The site on this helix-turn-helix domain-containing protein from Bacillales posed a problem of mixed charge. Arginines and lysines lay among acidic residues, many of them in loops, with a little hydrophobic surface on the helices. An antibody Fv had to accommodate both signs of charge while finding something to pack against. All structures here were modeled, so every effect on binding is a prediction and none a measurement.

Target sequence: MNPLFHVFTSREAAKKWGLSPNTVTQWCNRGKFQEDEARKSEKVWLVTRAGMIRLTRRDEGTKKEEK

Starting heavy-chain and light-chain variable domains: VH: EVQLLESGPELVRLGASVKVSCKASGYTFTNQAMYWVKQSHGKSLEWIGYILRLYDYTSYNQKFKGKATLTVDKSSSTAFMHLNSLTSEDSAVYYCARSRLGSYDDQPMAYWGQGTSVTVSS VL: DIVMTQAAPSVPVTPGESVSISCRSSKSVLDDDGNNKLYWFLQRPGQSPQLLIYRASNRFSGVPDRFSGSGSGTAFTLRISKVEAEDVGVYYCMQDLEAPFTFGGGTKLDVK

Computed backbone of the complex, before any changes:
Amino acid sequence: MNPLFHVFTSREAAKKWGLSPNTVTQWCNRGKFQEDEARKSEKVWLVTRAGMIRLTRRDEGTKKEEK
Amino acid sequence: EVQLLESGPELVRLGASVKVSCKASGYTFTNQAMYWVKQSHGKSLEWIGYILRLYDYTSYNQKFKGKATLTVDKSSSTAFMHLNSLTSEDSAVYYCARSRLGSYDDQPMAYWGQGTSVTVSS
Amino acid sequence: DIVMTQAAPSVPVTPGESVSISCRSSKSVLDDDGNNKLYWFLQRPGQSPQLLIYRASNRFSGVPDRFSGSGSGTAFTLRISKVEAEDVGVYYCMQDLEAPFTFGGGTKLDVK
Repeated sequence: MNPLFHVFTSREAAKKWGLSPNTVTQWCNRGKFQEDEARKSEKVWLVTRAGMIRLTRRDEGTKKEEK
Repeated sequence: EVQLLESGPELVRLGASVKVSCKASGYTFTNQAMYWVKQSHGKSLEWIGYILRLYDYTSYNQKFKGKATLTVDKSSSTAFMHLNSLTSEDSAVYYCARSRLGSYDDQPMAYWGQGTSVTVSS
Repeated sequence: DIVMTQAAPSVPVTPGESVSISCRSSKSVLDDDGNNKLYWFLQRPGQSPQLLIYRASNRFSGVPDRFSGSGSGTAFTLRISKVEAEDVGVYYCMQDLEAPFTFGGGTKLDVK
């Protein structure tokens, strides 16, 4: 597993998971991620794909089912 | 519409293993979790775990760690549950279920398979 | 583990009447975003469970509006107005606030 493809900024993760722009940052600030799923790098939160999957139970790029 | 088709009933001996399959048809296999649920005769439902892709994205109910192993074959749109070292307490109906991502939010366990009856005999 | 309790194992009802089914959790299922992580399922005789209500009060697609959910925190109610014969089955509540996800013991709706 290449770790560079499994880490995202919180804003990037929100976009890739189809969430509001600030949602993942709010999760970081509220401590919803486990210690090995998020860390603040200077001014930016970094989150793991595993953390996003644990909190959403889906991967990036999941399509919405409207009907 | 989504259909989840599970494998047929299993009659197996104490100590053996069984592999239940759950094939998604009529819909492209999604990046959402596939849940597995146990229902013993006359009892409530127990969550076994969920899987999204192989091994790095599974979550198990601690009660079923070591008993159940969840896997996925994306190319065939099929999820699998392997139960090992079967005892009479493993006799149950086993369901697969998947979430729906709606316009506003996730809807867990929105679509269910028909269930697979597993009977463990001595 | 969060224990989900449905105090009534069965409820008899006459078609056309209304009924309420209760569910309690041993711990609040309200998350930090203000969502109650509580769900209602119906299992009709011989069938798989089907989702009725998600996040306490939202009807799943195709579910008639005679089904409604209410409650917050630790106490939840499923209301069925104008019960129909096809509503017979066992109703389960479930929480997904934290693993392991847990179901209530079920409430059988016995429609005469």

Numbering runs sequentially along each chain, without an antibody numbering scheme. In the starting model, target Arg57 was surrounded by heavy-chain Ala33, Tyr35 and Tyr50 and light-chain Asp96 and Phe101. Heavy-chain CDR-H3 ran along the target's C-terminal stretch, and light-chain CDR-L1 reached target Trp27 and Arg30.

Against the starting design, heavy-chain Y57M/G102E was predicted to leave a far poorer binder. Tyr57, in CDR-H2, had hydrogen-bonded to target His6 and packed on Arg49, Ala50 and Ile53, while Gly102 in CDR-H3 had only grazed target Lys64 and Glu65. The mutant could not be placed reliably on the target. Losing the aromatic ring or putting an acid near target Glu65 might have been responsible, but the two effects could not be separated.

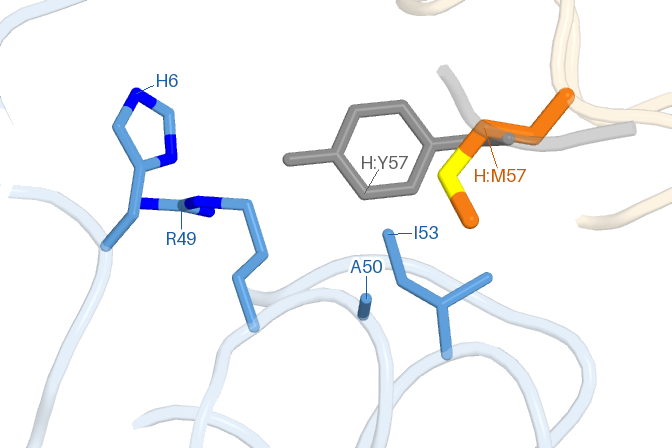
Heavy-chain Y57M is shown with target His6, Arg49, Ala50 and Ile53, with the old side chain gray, the new one orange and target residues blue. Only one of the repeated predictions is pictured each time, with dashes for its possible hydrogen bonds; the text follows the consensus of the predictions, so the two can differ.

For modeled binding, heavy-chain L52D/Y57I was roughly neutral. Isoleucine kept the tyrosine's packing on target Arg49, Ala50 and Ile53 but lost the bond to His6. Asp52, also in CDR-H2, still touched target Ile53 and Asp59, but left Arg58 and brought like charges together at Asp59. Nearby, heavy-chain Tyr50 shifted from target Arg57 to Ile53. Gains and losses may have canceled, and the starting design was retained.

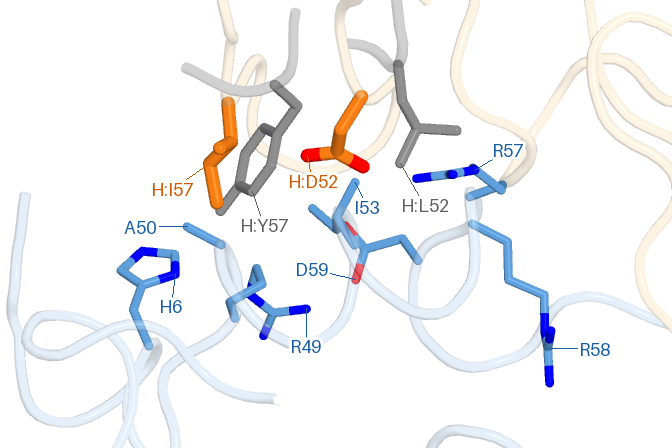
Heavy-chain L52D/Y57I is shown with target His6, Arg49, Ala50, Ile53, Arg57, Arg58 and Asp59.

The heavy-chain D106T mutant was compared with the starting design, and its predicted binding was judged far worse. Asp106 in CDR-H3 had formed a salt bridge with target Arg58, which neutral threonine cannot reproduce. No dependable complex emerged, suggesting that the acid helped to seat the loop or to maintain its shape.

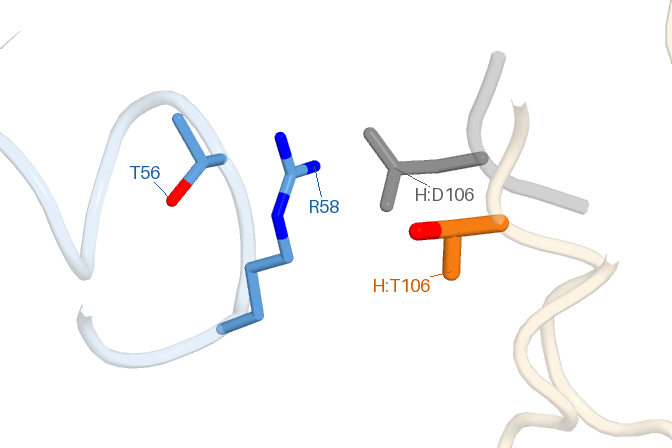
Heavy-chain D106T is shown with target Thr56 and Arg58.

When heavy-chain L52V was introduced, binding was predicted to improve. Valine packed on the same target residues as leucine, Ile53, Arg58 and Asp59. Elsewhere, heavy-chain Tyr35 lost its packing on target Arg57, and light-chain Asp33 lost its hydrogen bond to target Trp27. These contacts did not explain the gain, although a shorter side chain may have fitted more comfortably. This became the best design so far.

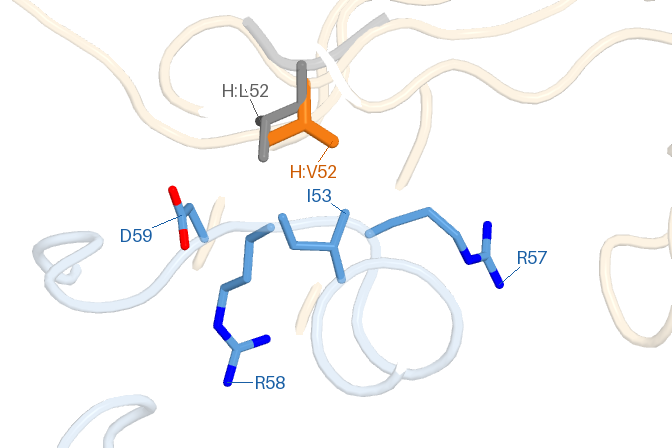
Heavy-chain L52V is shown with target Ile53, Arg57, Arg58 and Asp59.

Introduced into that design, heavy-chain Y35Q/Y111W was a setback for computed binding. Tyr35 in CDR-H1 had hydrogen-bonded to target Arg57, whereas glutamine made no lasting contact. In CDR-H3, Trp111 packed on target Glu65, which the tyrosine had scarcely reached. The added packing may have been too little to repay the lost bond, and the pair was dropped.

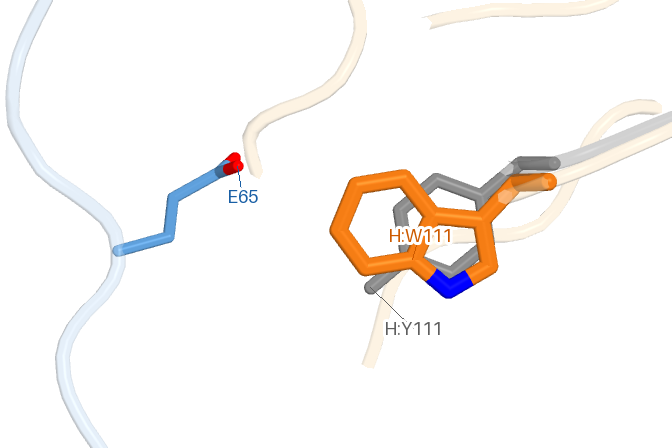
Heavy-chain Y111W is shown with target Glu65.

Heavy-chain Q32L with light-chain D32S seemed to enhance predicted affinity. In CDR-H1, leucine gave up the glutamine's hydrogen bond to target Glu65, kept its packing on Thr62 and added Arg58, whose long aliphatic stem can suit a nonpolar neighbor. Light-chain position 32 stayed at the fringe of target Arg30 and Lys32. Beside it, however, light-chain Asp31 gained a salt bridge with target Lys32, and Asp33 recovered its bond to target Trp27. Heavy-chain Leu101 also gained a hydrogen bond with target Glu65. Either mutation could have contributed, and both joined L52V in the best design so far.

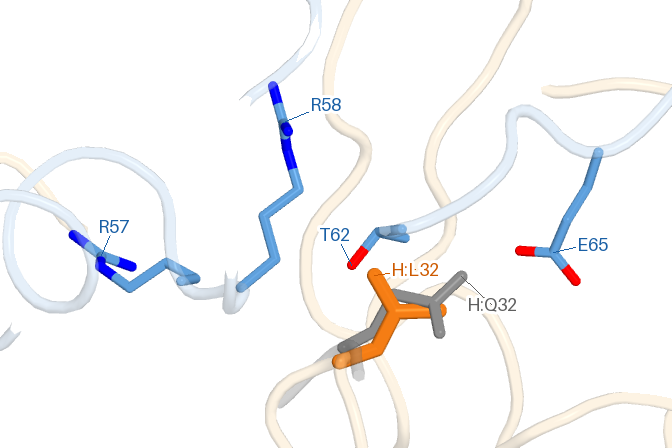
Heavy-chain Q32L is shown with target Arg57, Arg58, Thr62 and Glu65.

Against the best design so far, heavy-chain L32R with light-chain D31E was predicted to give a much poorer binder. The arginine left target Arg58 but formed a salt bridge with Glu65 and a hydrogen bond to the Lys63 backbone. Light-chain Glu31 preserved the salt bridge with target Lys32. Meanwhile, light-chain Asp33 lost its bonds to target Trp27 and Arg30, and heavy-chain Leu101 lost its recently gained bond. The longer side chains may have made their own contacts at the expense of others.

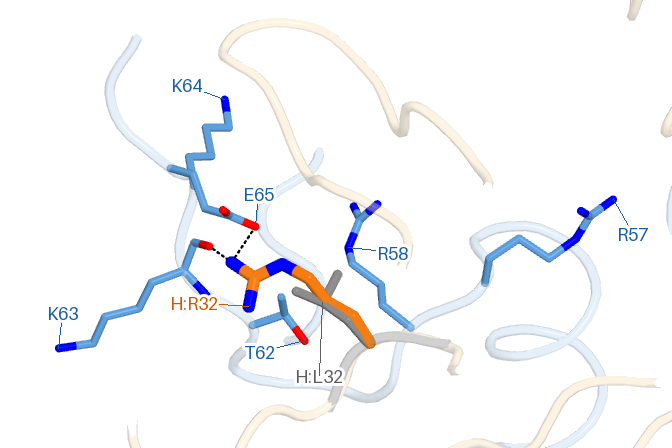
Heavy-chain L32R is shown with target Arg57, Arg58, Thr62, Lys63, Lys64 and Glu65.

For predicted binding, light-chain D31S was detrimental. Serine barely reached target Lys32, with which the aspartate had formed a salt bridge, and neighboring light-chain Asp33 stopped packing on that lysine. This single mutation suggested that negative charge here helped hold CDR-L1 against the basic patch.

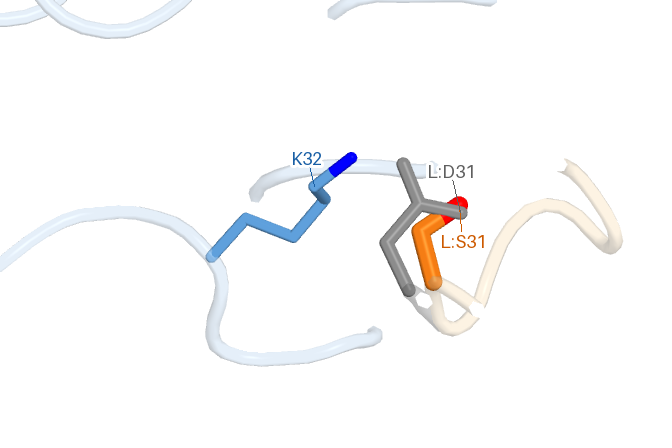
Light-chain D31S is shown with target Lys32.

The heavy-chain N31Y/Y50E mutant was judged far worse in modeled binding than the best design so far. Asn31 in CDR-H1 had packed on target Asp59, paired with it backbone to backbone and hydrogen-bonded to the Glu60 backbone. Tyr50 in CDR-H2 had packed on target Arg57. The mutant's position on the target was uncertain, so new contacts could not be assigned. A bulky ring may have crowded the target loop, or glutamate may have replaced the aromatic wall poorly despite its complementary charge.

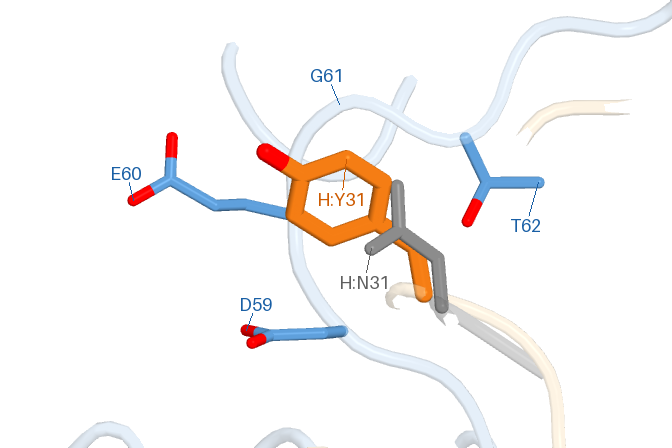
Heavy-chain N31Y is shown with target Asp59, Glu60, Gly61 and Thr62.

With heavy-chain Y27I and light-chain F101H introduced, binding was expected to weaken sharply. Tyr27 in CDR-H1 had only brushed target Glu65, and isoleucine made no persistent contact. Phe101 in CDR-L3 had packed on target Arg57, which the smaller, more polar histidine hardly touched. Heavy-chain Arg98 and Arg100 also lost their hold on target Glu65. Two separate regions had loosened, and neither mutation could be blamed alone.

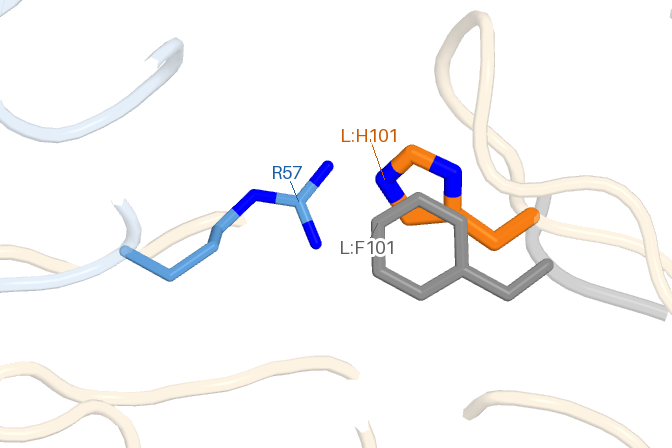
Light-chain F101H is shown with target Arg57.

Introduced into the best design so far, heavy-chain V52L was a large setback for predicted binding. The restored leucine again packed on target Ile53, Arg58 and Asp59, and light-chain Ser32 gained packing on target Arg30. The contacts offered no explanation, but valine had now been favored over leucine in two backgrounds, consistent with a preference for a compact side chain.

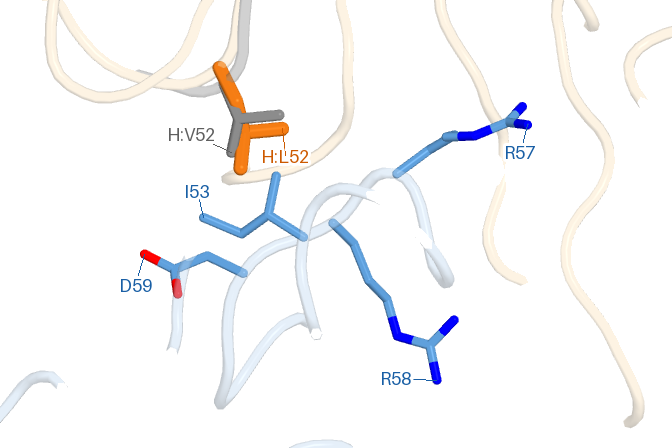
Heavy-chain V52L is shown with target Ile53, Arg57, Arg58 and Asp59.

Light-chain D33N seemed to diminish computed affinity greatly. Aspartate had hydrogen-bonded to target Trp27 and formed salt bridges with Arg30 and Lys32. Asparagine kept only hydrogen bonds to the two basic residues, and light-chain Asp31 lost its own salt bridge with target Lys32. Because the amide is nearly the same size as the acid, charge was probably what mattered.

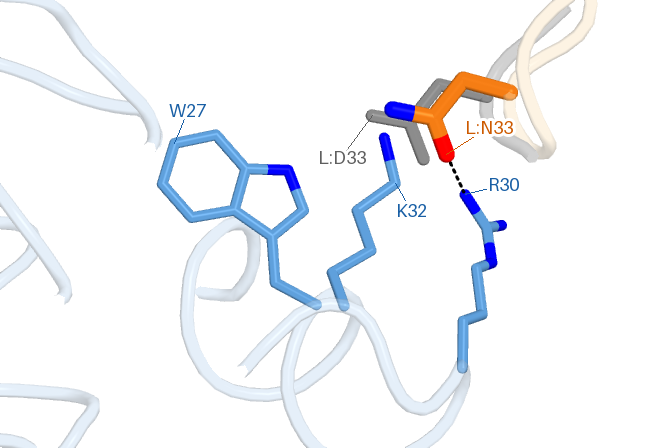
Light-chain D33N is shown with target Trp27, Arg30 and Lys32.

Against the best design so far, heavy-chain V52G/R100P was predicted to leave a far weaker binder. Glycine removed the side chain that had packed on target Ile53, Arg58 and Asp59. Proline replaced a CDR-H3 arginine that had hydrogen-bonded to the target backbone from Glu65 to Lys67. Modeling did not settle on a trustworthy complex. Both residues alter backbone freedom, so either loop might have been distorted.

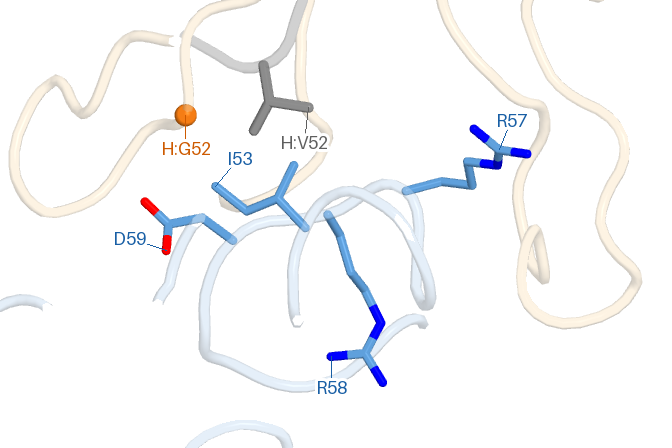
Heavy-chain V52G is shown with target Ile53, Arg57, Arg58 and Asp59.

For modeled binding, heavy-chain A33V with light-chain S61R was strongly detrimental. Valine in CDR-H1 kept the alanine's backbone hydrogen bond and packing with target Arg57, and the arginine in CDR-L2 kept the serine's bond to the target Lys67 backbone. The difference lay in CDR-H3, where heavy-chain Arg98 and Arg100 traded contacts with target Glu65 for contacts with Glu66. Added bulk at either position may have displaced the target's tail.

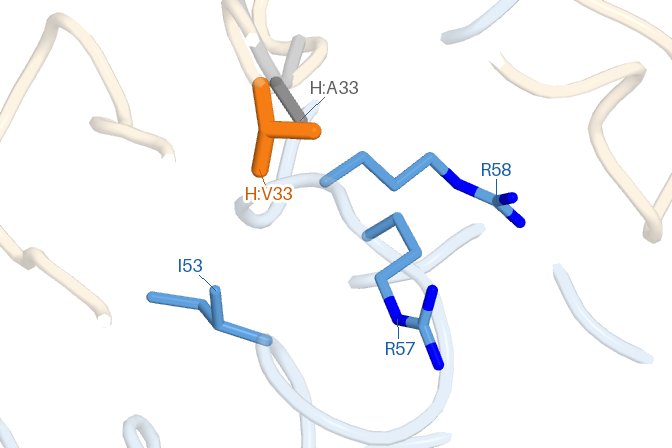
Heavy-chain A33V is shown with target Ile53, Arg57 and Arg58.

The heavy-chain L54K/R100S mutant was compared with the best design so far, and its predicted binding was judged better. Leu54 in CDR-H2 had packed on target Asp59, which the lysine only skimmed. Ser100 replaced the arginine's extensive contacts along target Glu65 to Lys67 with a hydrogen bond to Glu65, and heavy-chain Leu101 lost a bond to that residue. Contacts alone did not account for the gain. Lysine may have offered longer-range attraction to target Asp59, or serine may have eased repulsion near the target's lysines. Both mutations were kept.

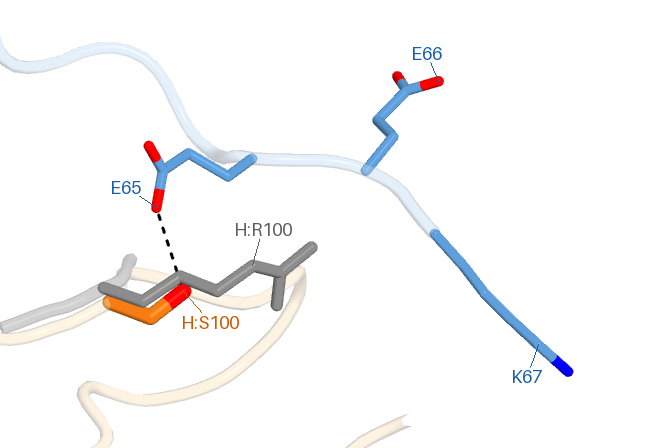
Heavy-chain R100S is shown with target Glu65, Glu66 and Lys67.

That mutant was the best design overall, carrying heavy-chain Q32L/L52V/L54K/R100S and light-chain D32S. It was predicted to bind far better than the starting design, and its interface was modeled with confidence.

Final sequences: VH: EVQLLESGPELVRLGASVKVSCKASGYTFTNLAMYWVKQSHGKSLEWIGYIVRKYDYTSYNQKFKGKATLTVDKSSSTAFMHLNSLTSEDSAVYYCARSSLGSYDDQPMAYWGQGTSVTVSS VL: DIVMTQAAPSVPVTPGESVSISCRSSKSVLDSDGNNKLYWFLQRPGQSPQLLIYRASNRFSGVPDRFSGSGSGTAFTLRISKVEAEDVGVYYCMQDLEAPFTFGGGTKLDVK

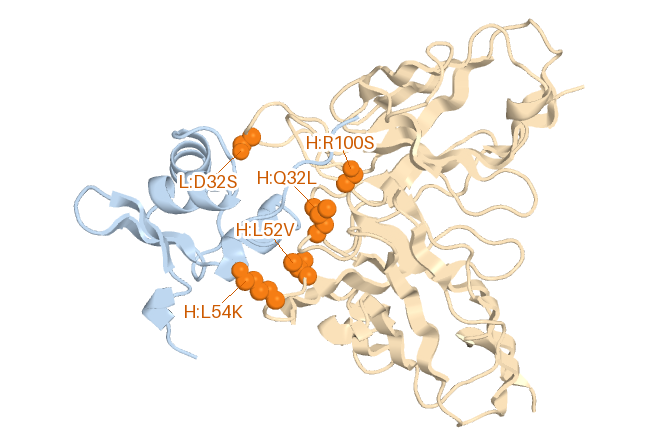
The final complex is shown with the target pale blue, the binder pale orange and the side chains that differ from the start as orange spheres.

The predictions favored a binder that enclosed target Arg57 with aromatic side chains at heavy-chain 35 and 50 and light-chain 101, an acid at light-chain 96, and backbone pairing from a small heavy-chain Ala33. They favored aspartates at light-chain 31 and 33 for the basic patch at target Arg30 and Lys32. Compact valine at heavy-chain 52 suited target Ile53, Arg58 and Asp59, flanked by heavy-chain Asn31 on the target loop and Tyr57 on the helix. Heavy-chain Leu32 and Leu101 supplied nonpolar packing on target Arg58 and Thr62, while heavy-chain Arg98 and Ser100 held target Glu65, though the leucine at 32 and the serine were tested only alongside other mutations.

The predictions disfavored neutralizing light-chain Asp31 or Asp33, enlarging heavy-chain Val52 to leucine, and replacing heavy-chain Asp106 with threonine, even though its salt bridge was not evident in the final model. On the less certain evidence of paired mutations, they also argued against removing the aromatics around target Arg57 or disturbing the hold on target Glu65. An extra salt bridge was no guarantee of better predicted binding when established contacts were lost elsewhere.